# Designing an antibody against an acidic, greasy face of smoothelin-like protein 1

The target is smoothelin-like protein 1 from Thoracicalcarea, possibly one domain of it. The chosen site poses a mixed chemical problem. A loop offers the hydrophobic residues Phe70, Pro71, Leu72 and Leu73, while Asp64, Asp74, Asp76, Asp77 and Asp85 surround it with negative charge. Alongside runs a helix with small or polar residues: Ser88, Ala91, Gln94, Ser95 and Ala98. A binder has to bury the greasy part without leaving the acids unanswered.

Target sequence: MLFWVQCRLRDYKTIKVENFSTSWADGMAFCALIHHFFPDAFDFNKLDPRNRRYNFDLAFRTADQRAGIFPLLDADDMVSMEKPDWKSVFAYIQSIYAVLK

The binder is an antibody Fv. H: marks its heavy chain and L: its light chain; residues without a prefix belong to the target. Numbering runs sequentially along each chain.

Starting design: VH: EVQLVESGGGVVQPGRSLRLSCAASGFTFSNYDMHWVRQAPGKGLEWVAVISRSGKYIYYADSVKGRFTISRDNSKSTLYLQMNNLRAEDTAVYYCARSADSKSGGIRAFAWDMDYWGQGTLVTVSS VL: QSVLTQPPSVSAAPGQKVTISCSGSSSNPLILFFSWYQQLPGTAPKLLIYDDSQRPSGIPDRFSGSKSGTSATLGITGLQTGDEADYYCGTLSIRLKGYVFGGGTKLTVL

Computed backbone of the complex, before any changes:
Amino acid sequence: MLFWVQCRLRDYKTIKVENFSTSWADGMAFCALIHHFFPDAFDFNKLDPRNRRYNFDLAFRTADQRAGIFPLLDADDMVSMEKPDWKSVFAYIQSIYAVLK
Amino acid sequence: EVQLVESGGGVVQPGRSLRLSCAASGFTFSNYDMHWVRQAPGKGLEWVAVISRSGKYIYYADSVKGRFTISRDNSKSTLYLQMNNLRAEDTAVYYCARSADSKSGGIRAFAWDMDYWGQGTLVTVSS
Amino acid sequence: QSVLTQPPSVSAAPGQKVTISCSGSSSNPLILFFSWYQQLPGTAPKLLIYDDSQRPSGIPDRFSGSKSGTSATLGITGLQTGDEADYYCGTLSIRLKGYVFGGGTKLTVL
């Protein structure tokens, strides 16, 4: 799974995914992964890693609207926690893989 | 001492409506996602609907979509199921169930595991 | 066709071990986390296992769960007459955007 994500994101030079926890904490990796599959959905280069809630909402909403991917993660909960639960992040990425691989 | 008490079940004719309530106590209701699950007499469990702790996310089983509405009032610690256009196939015991995860312990939009269940309320749809 | 397939019944003697299978479709691997529920006769269901293998507080360790691919197994050792119940597996279905239960397995303790 981690290798699959890294392969999908190789053209996203500002994104480094090393785990299923802290690498996803600012929402940019989620945005990059969804943008890889739907490059017309939003302008990735205008995103700010400091706008965590906006980034989570954008990624999760786009995944549901464009691909019917069930929103397993809550943006408000993600921003309230510094270190995301790796099992929950992994489950969400698995669900993206299952639909978009 | 978690308690979930369903009410509002009864005998109704096809095409009629019924509203179920579930009174919650012994926990902080607003921290938990809530489910309705039903069981037809002599049959297995069928998941009906879920509403997230804030009410932000709502999903239904295909068998009830467009006819049933799940809602919650966190100020009253109460879960609701509005059932419209009832059919004979809706005859079941309806359980209220609480999610196993709370907001303080997770980042999931929904918890899938239902750790506390009420005793159920019987809905009978017959002519 | 059910998303989750369980045997209709299993039986074993007191003190023995039993396993109950729960099989998902191999053609649609959108099954993430398995749970198991016990329903004693005339009662509401009770959570036995969550996140594939975790026991809630108060569930004895003679109940165990495991997952392999899209399939899950409930194991019960040291069978007691009080274990006679219906057992359901459950999981999230991403495709159906909802939760699904298996058809249930009736355990008889002989």
């Amino acid at each position: 799974m981690l290798f699959w994500v890294q392969c999908r994101l190789r053209d996203y030079k500002t994104i480094k995914v090393e785990n299923f926890s802290t690498s996803w904490a600012d929402g940019m990796a989620f945005c990059a992964l969804i943008h890889h599959f739907f490059p017309d959905a939003f302008d990735f280069n205008k995103l700010d890693p400091r706008n965590r809630r906006y980034n989570f909402d954008l990624a999760f909403r786009t995944a549901d609207q464009r691909a019917g991917i069930f929103p397993l993660l809550d943006a408000d909960d993600m921003v309230s926690m510094e270190k995301p639960d790796w099992k929950s992040v992994f489950a969400y990425i698995q669900s993206i893989y299952a639909v978009l691989k | 001492e978690v308690q979930l008490v369903e009410s509002g079940g009864g005998v109704v004719q096809p095409g009629r409506s019924l509203r179920l309530s579930c009174a919650a106590s012994g926990f902080t209701f607003s921290n938990y996602d809530m489910h309705w699950v039903r069981q037809a007499p002599g049959k297995g469990l069928e998941w009906v609907a879920v509403i997230s702790r804030s009410g932000k996310y709502i999903y239904y089983a295909d068998s009830v979509k467009g006819r049933f509405t799940i809602s919650r009032d966190n100020s009253k610690s109460t879960l609701y199921l509005q059932m419209n256009n009832l059919r004979a196939e809706d005859t079941a015991v309806y359980y209220c169930a609480r999610s196993a995860d709370s907001k303080s312990g997770g980042i999931r939009a929904f918890a899938w595991d239902m750790d506390y269940w009420g005793q159920g309320t019987l809905v009978t749809v017959s002519s | 066709q059910s998303v989750l397939t369980q045997p209709p019944s299993v039986s074993a003697a007191p003190g023995q071990k039993v396993t109950i299978s729960c099989s998902g479709s191999s053609s649609n691997p959108l099954i993430l986390f398995f749970s198991w529920y016990q329903q004693l006769p005339g009662t509401a269901p009770k959570l036995l296992i969550y996140d594939d293998s975790q026991r809630p507080s108060g569930i004895p360790d003679r109940f165990s769960g495991s997952k392999s691919g899209t399939s899950a197994t409930l194991g019960i050792t040291g069978l007691q007459t009080g274990d006679e119940a219906d057992y359901y597996c459950g999981t999230l279905s991403i495709r159906l955007k909802g939760y699904v239960f298996g058809g249930g397995t009736k355990l008889t303790v002989l």

In the starting model, H:Tyr59, H:Trp112 and L:Leu92 pack on Phe70, H:Ile107 reaches Leu73 and Met78, and H:Lys56 forms a salt bridge with Asp74. Both structures and outcomes here are computed: a prediction model's interface score, not a laboratory measurement, decides how each mutant compares. Small contacts can differ from one model to the next.

## 1. H:K103R

This substitution exchanges one positive side chain for another in CDR-H3. The mutant is a better predicted binder than the starting design and becomes the working design. Neither H:Lys103 nor H:Arg103 holds a steady contact with the target, so the contacts don't explain the gain. Charge is conserved; what changes is the larger head group of arginine.

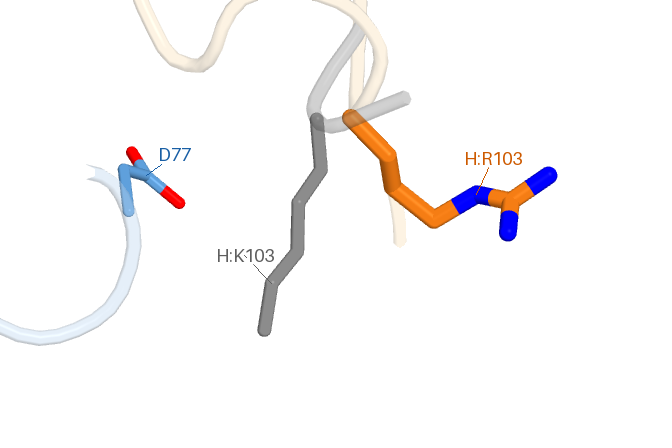
Close-up of H:K103R, with the old side chain in gray, the new one in orange and target residue Asp77 in blue. In every panel, a dashed line is a polar contact in that particular model; only those that persist from model to model count as bonds in the text.

## 2. H:G105W

Here the smallest residue gives way to the largest, again in CDR-H3. The substitution is predicted to impair binding, and the working design stays as it was. H:Gly105 only grazes Met81, and H:Trp105 does no more than graze Asp85. The added bulk finds no real partner, and it may be hard to accommodate in the loop.

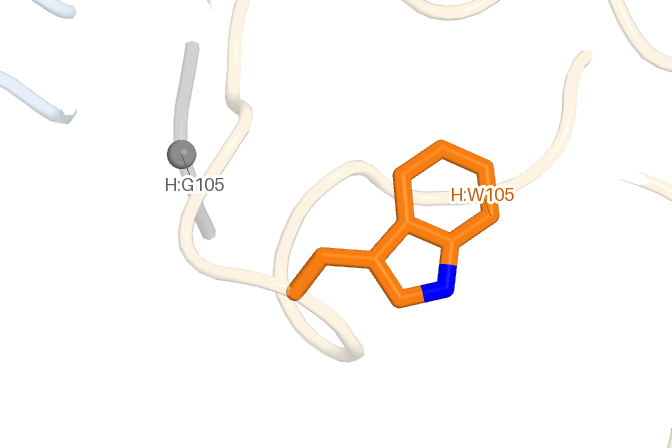
Close-up of H:G105W, with the old binder laid onto the new pose; no target residue is close enough to be drawn.

## 3. H:I107L and L:K97S

One substitution reshapes a hydrophobic side chain in CDR-H3; the other shortens a charged one in CDR-L3. Predicted affinity is lower for the pair, which is not carried forward. In the working design H:Ile107 packs on Ser88 and L:Lys97 lies along Phe70, but the mutant has no reliably modelled pose to compare. Serine lacks lysine's length and charge, which may matter, though the two effects cannot be separated.

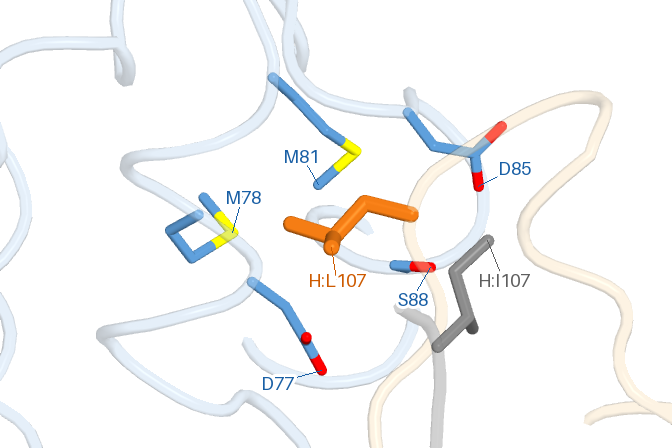
Close-up of H:I107L, with the mutant laid onto the earlier design's pose and target residues Asp77, Met78, Met81, Asp85 and Ser88.

## 4. L:L92V

This mutant trims a hydrophobic side chain in CDR-L3. It is a poorer predicted binder than the working design, which is retained. L:Leu92 packs on Phe70; with L:Val92 the model no longer settles on a dependable pose. Valine is still hydrophobic but smaller, so it probably covers less of the phenylalanine.

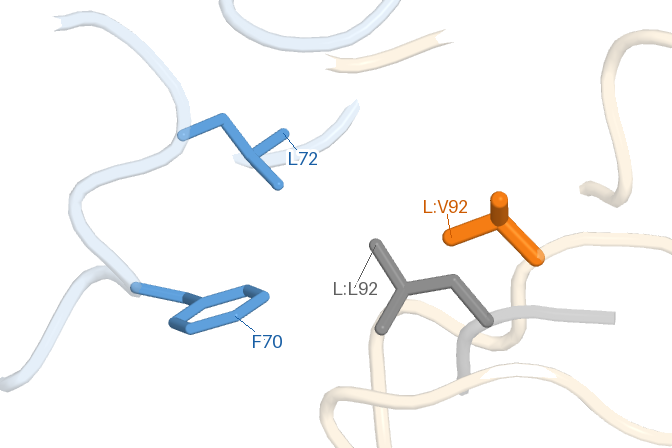
Close-up of L:L92V, with target residues Phe70 and Leu72.

## 5. H:R108G, H:W112F and L:L92H

Three substitutions arrive together, two in CDR-H3 and one in CDR-L3. They are predicted to diminish binding by a large margin, and the working design remains. Beforehand, H:Arg108 packs on Leu72, while H:Trp112 and L:Leu92 both pack on Phe70; afterwards no trustworthy pose remains. All three changes remove size or hydrophobic character from contacts with the greasy loop, a likely cause, but the blame cannot be divided among them.

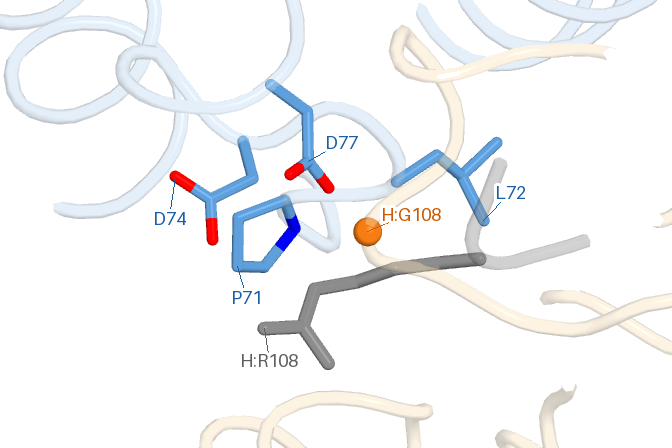
Close-up of H:R108G, with target residues Pro71, Leu72, Asp74 and Asp77.

## 6. H:Y57R

An aromatic residue in CDR-H2 becomes a long, positively charged one. The substitution is predicted to improve binding, and this mutant is the new working design. H:Tyr57 packs on Pro71. H:Arg57 instead forms a salt bridge with Asp74, packs against it, and uses its side chain to hydrogen-bond the backbone of Pro71, as the whole pose shifts. Opposite charges meeting at Asp74 plausibly account for the gain.

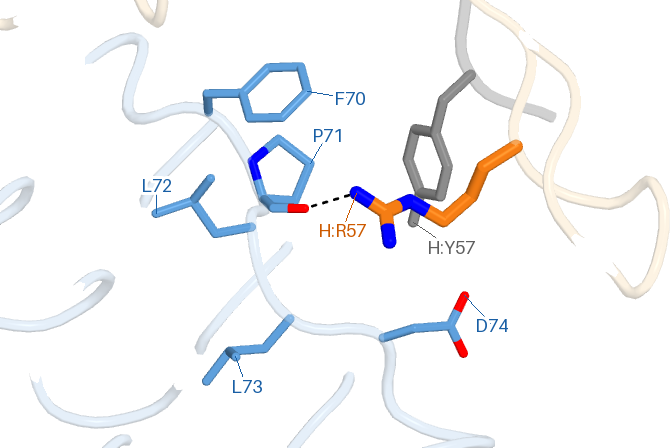
Close-up of H:Y57R, with target residues Phe70, Pro71, Leu72, Leu73 and Asp74.

## 7. H:R57V and H:R103H

This mutant places a small hydrophobic residue in CDR-H2 and a histidine in CDR-H3. Predicted affinity decreases, so the working design is kept. H:Val57 has no steady contact where H:Arg57 had its salt bridge to Asp74 and hydrogen bond to Pro71. H:Arg103, which only grazed Met81, becomes a histidine that touches nothing steadily, and the pose moves. Losing the charge pair at position 57 is the more visible change, though the two substitutions were tested only together.

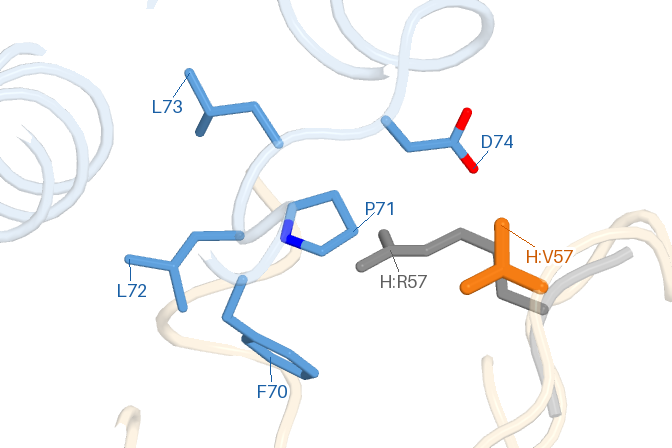
Close-up of H:R57V, with target residues Phe70, Pro71, Leu72, Leu73 and Asp74.

## 8. H:R57I and L:L30F

An isoleucine enters CDR-H2 while a phenylalanine enters CDR-L1. The mutant is a poorer predicted binder, and the working design stands. L:Phe30 gains packing on Tyr97 and Ala98, where L:Leu30 had no steady contact. H:Ile57, however, merely grazes Pro71 and cannot pair with Asp74. The new aromatic packing apparently does not make up for the lost charge, if that loss is indeed the cause.

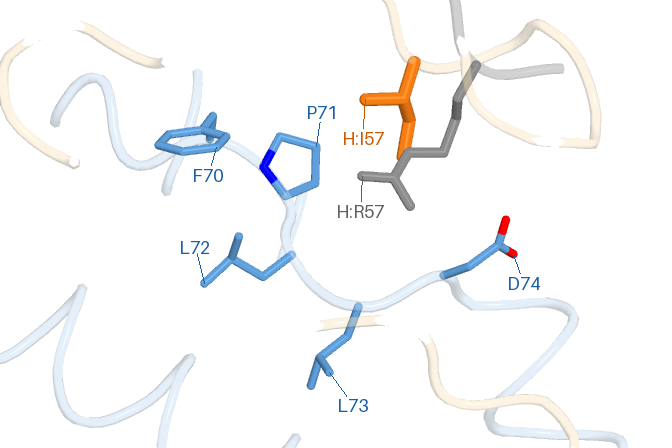
Close-up of H:R57I, with target residues Phe70, Pro71, Leu72, Leu73 and Asp74.

## 9. H:R103G and H:R108N

Both substitutions replace arginines in CDR-H3 with smaller, uncharged residues. They are predicted to impair binding, leaving the working design in place. The direct contacts are slight on both sides of the change: H:Arg103 touches Met81 and H:Gly103 nothing steady, while H:Arg108 touches Ser88 and H:Asn108 touches Ser88 and Asp85. The pose shifts, and L:Leu30 gains packing on Ala98. Removing two positive charges near an acidic surface may be what costs, but neither substitution is isolated.

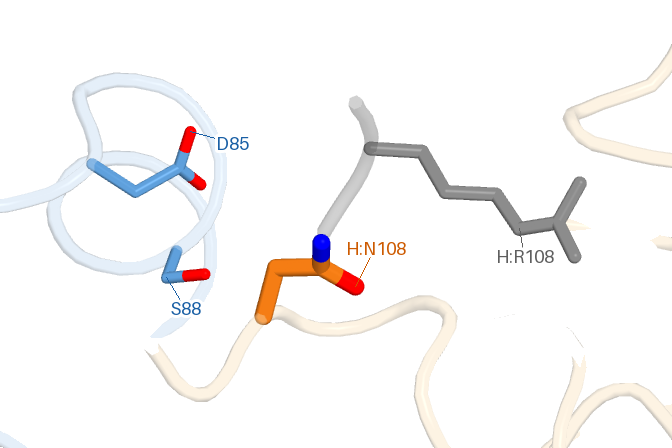
Close-up of H:R108N, with the old binder laid onto the new pose and target residues Asp85 and Ser88.

## 10. H:S102R

A small polar residue in CDR-H3 becomes a charged one. Predicted affinity is essentially unchanged, and the mutant is not carried forward. Neither H:Ser102 nor H:Arg102 makes a steady contact. A positive charge presumably helps little here unless it finds an acid to pair with.

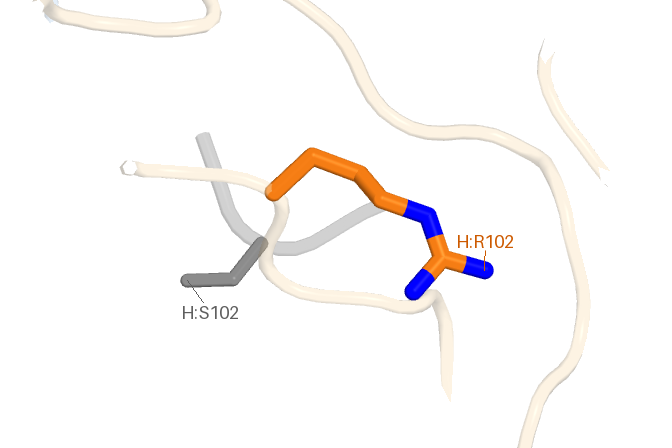
Close-up of H:S102R; no target residue is close enough to be drawn.

## 11. L:I94V

This substitution removes a single methylene group from a CDR-L3 side chain. The mutant is predicted to bind about as well as the working design, which is retained. L:Ile94 packs on Phe70 and Ser95; L:Val94 packs on Leu72 and Ser95, while L:Leu30 picks up Gln94, Ser95 and Ala98. The two side chains are similar in shape and polarity, which fits so small an effect.

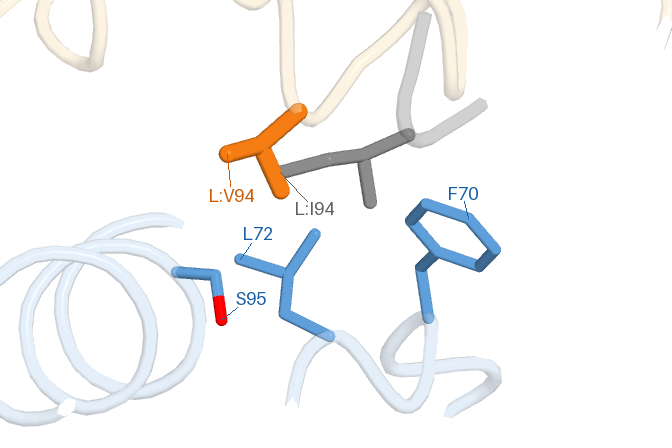
Close-up of L:I94V, with target residues Phe70, Leu72 and Ser95.

## 12. H:G106H and L:K97I

A histidine goes into CDR-H3 and an isoleucine into CDR-L3. Predicted affinity is much lower, and the working design is unchanged. H:Gly106 only grazes Asp85, but L:Lys97 both forms a salt bridge with Asp64 and packs on Phe70. No dependable pose survives in the mutant. Isoleucine could keep the greasy contact but not the charge pair, a plausible part of the loss; the histidine's share is unknown.

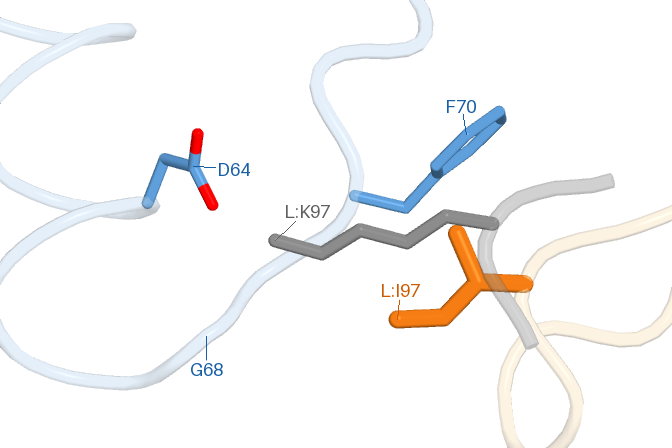
Close-up of L:K97I, with target residues Asp64, Gly68 and Phe70.

## 13. H:R57E

This single substitution reverses the charge at position 57 in CDR-H2. It is predicted to diminish binding severely, and the working design holds. H:Arg57 pairs with Asp74 and hydrogen-bonds the backbone of Pro71; with H:Glu57 the model finds no reliable pose. A negative side chain facing an aspartate should be repelled, which suits the size of the loss.

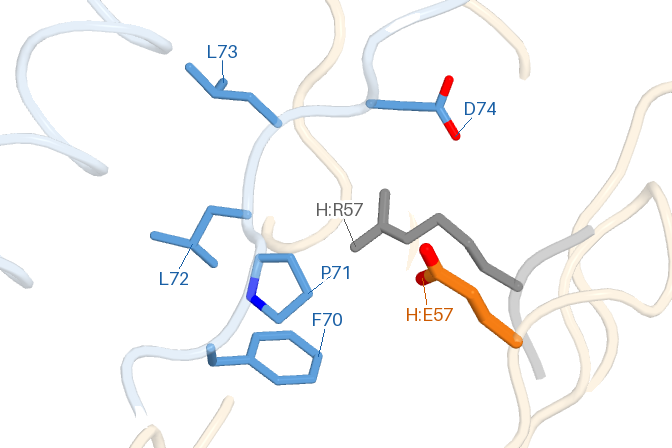
Close-up of H:R57E, with target residues Phe70, Pro71, Leu72, Leu73 and Asp74.

## 14. H:R53S

Another CDR-H2 arginine is replaced, this time by a short polar residue. The mutant is a poorer predicted binder and is set aside. H:Arg53 forms a salt bridge with Asp77; H:Ser53 has no steady contact, and the pose shifts. Serine has neither the charge nor the reach to replace that pairing.

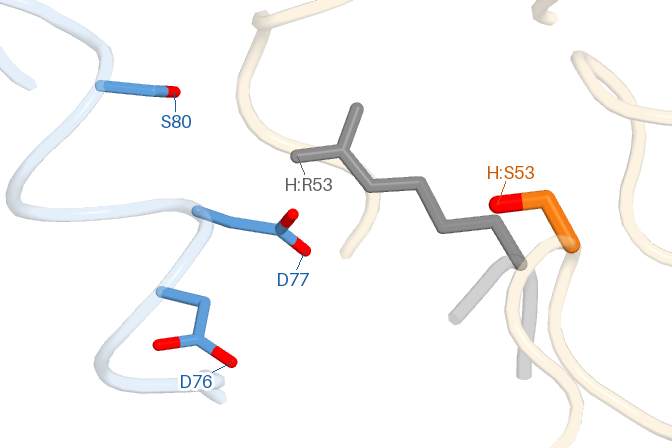
Close-up of H:R53S, with target residues Asp76, Asp77 and Ser80.

## 15. H:S102R, H:D113N and L:I94V

Two substitutions already seen singly return, joined by one that neutralizes an acid in CDR-H3. Together they are predicted to boost binding, and this mutant becomes the working design. H:Arg102 now forms a salt bridge with Asp77, which it did not do alone. L:Val94 packs on Phe70 and Leu72, L:Leu30 gains Ser95, and H:Arg57 loses its packing on Asp74. Neither H:Asp113 nor H:Asn113 has a steady contact. Since H:S102R and L:I94V each changed little alone, the gain may come from H:D113N, which removes a negative charge near an acidic target, or from the combination.

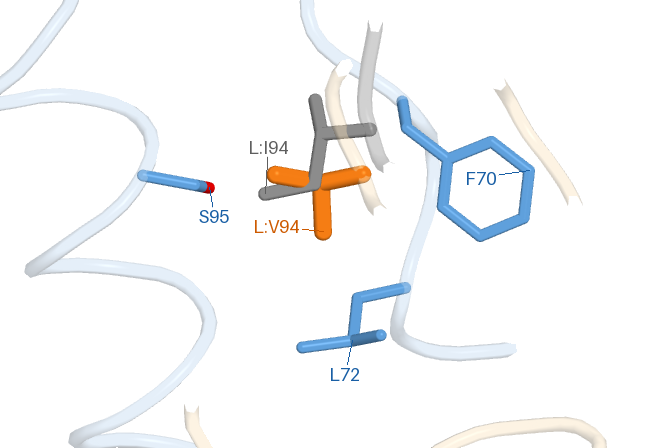
Close-up of L:I94V in the triple mutant, with target residues Phe70, Leu72 and Ser95.

## 16. H:A111S and L:G98R

A small polar residue enters CDR-H3 and a long, charged one enters CDR-L3. The pair is a better predicted binder than the working design and replaces it. None of the old or new side chains holds a steady contact. Elsewhere, L:Leu32 gains packing on Leu72 as L:Leu92 loses it, an even trade that explains little. The extra positive charge of L:Arg98 may suit the acidic surroundings, but neither substitution is isolated.

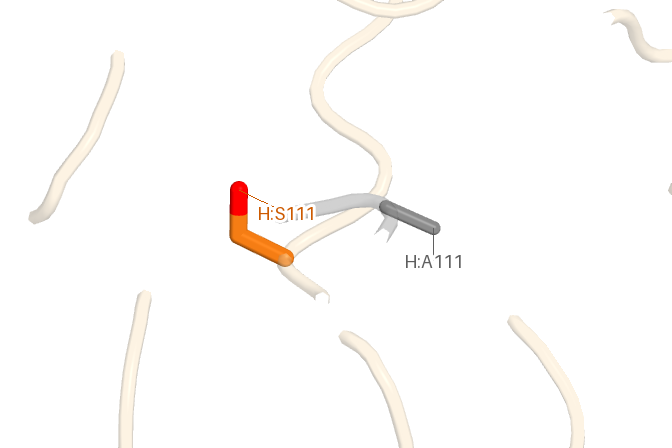
Close-up of H:A111S; no target residue is close enough to be drawn.

## 17. L:P29G

A rigid residue in CDR-L1 becomes the most flexible one. Predicted affinity decreases, and the working design stays. Neither L:Pro29 nor L:Gly29 touches the target steadily, though H:Ala109 loses its packing on Leu72. A looser loop may be less well prepared for binding, an inference the contacts cannot confirm.

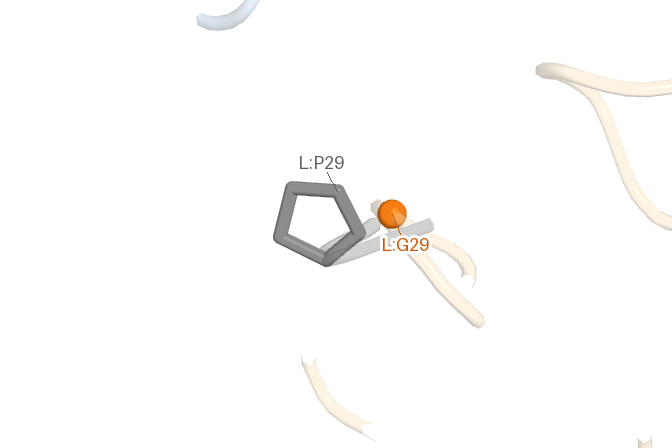
Close-up of L:P29G; no target residue is close enough to be drawn.

## The best design

The best design overall is the mutant carrying H:A111S and L:G98R on top of the earlier gains. It is predicted to bind far better than the starting design, and its modelled interface is moderately confident.

Final design: VH: EVQLVESGGGVVQPGRSLRLSCAASGFTFSNYDMHWVRQAPGKGLEWVAVISRSGKRIYYADSVKGRFTISRDNSKSTLYLQMNNLRAEDTAVYYCARSADRRSGGIRAFSWNMDYWGQGTLVTVSS VL: QSVLTQPPSVSAAPGQKVTISCSGSSSNPLILFFSWYQQLPGTAPKLLIYDDSQRPSGIPDRFSGSKSGTSATLGITGLQTGDEADYYCGTLSVRLKRYVFGGGTKLTVL

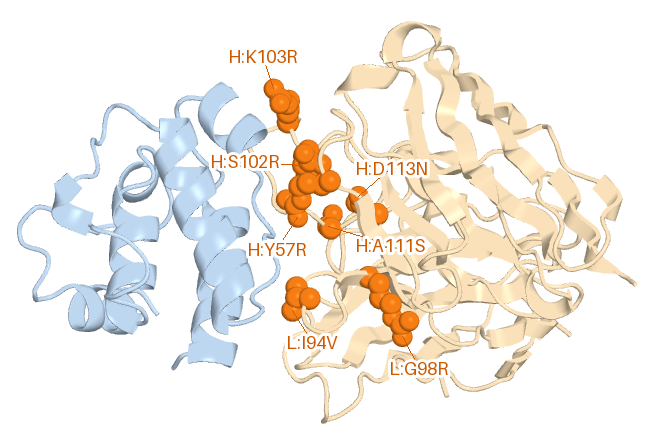
The whole final complex, with the target in pale blue, the binder in pale orange and the side chains that differ from the start as orange spheres.

## What this target wants from a binder

The predictions favor positive charge in CDR-H2 facing the acids. H:Arg57, paired with Asp74, has the clearest support: tyrosine is poorer, glutamate is far worse, and valine and isoleucine both lose, though each came with a companion. H:Arg53, opposite Asp77, also looks worth keeping. H:Lys56 pairs with Asp76 in the final model but was never varied.

Around Phe70 and Leu72, the predictions favor well-sized hydrophobic side chains. L:Leu92 is preferred to valine, whereas position L:94 accepts isoleucine or valine. H:Tyr59 and H:Trp112 also pack on Phe70; the tryptophan was replaced only within a losing triple. L:Lys97 serves both needs, packing on Phe70 and pairing with Asp64, and both mutants lacking it lose, always with a second change present.

In CDR-H3, arginine is favored over lysine at H:103, glycine over tryptophan at H:105, and arginine at H:102 seems useful only in the right company. H:Ile107 and H:Ala109 help fill the interface, the latter also hydrogen-bonding Ser88 through its backbone. In CDR-L1, L:Pro29 is better left alone.

What to avoid, on these predictions, is negative charge facing the aspartates, the loss of established salt bridges, shrinking the side chains that cover Phe70, and bulk without a partner.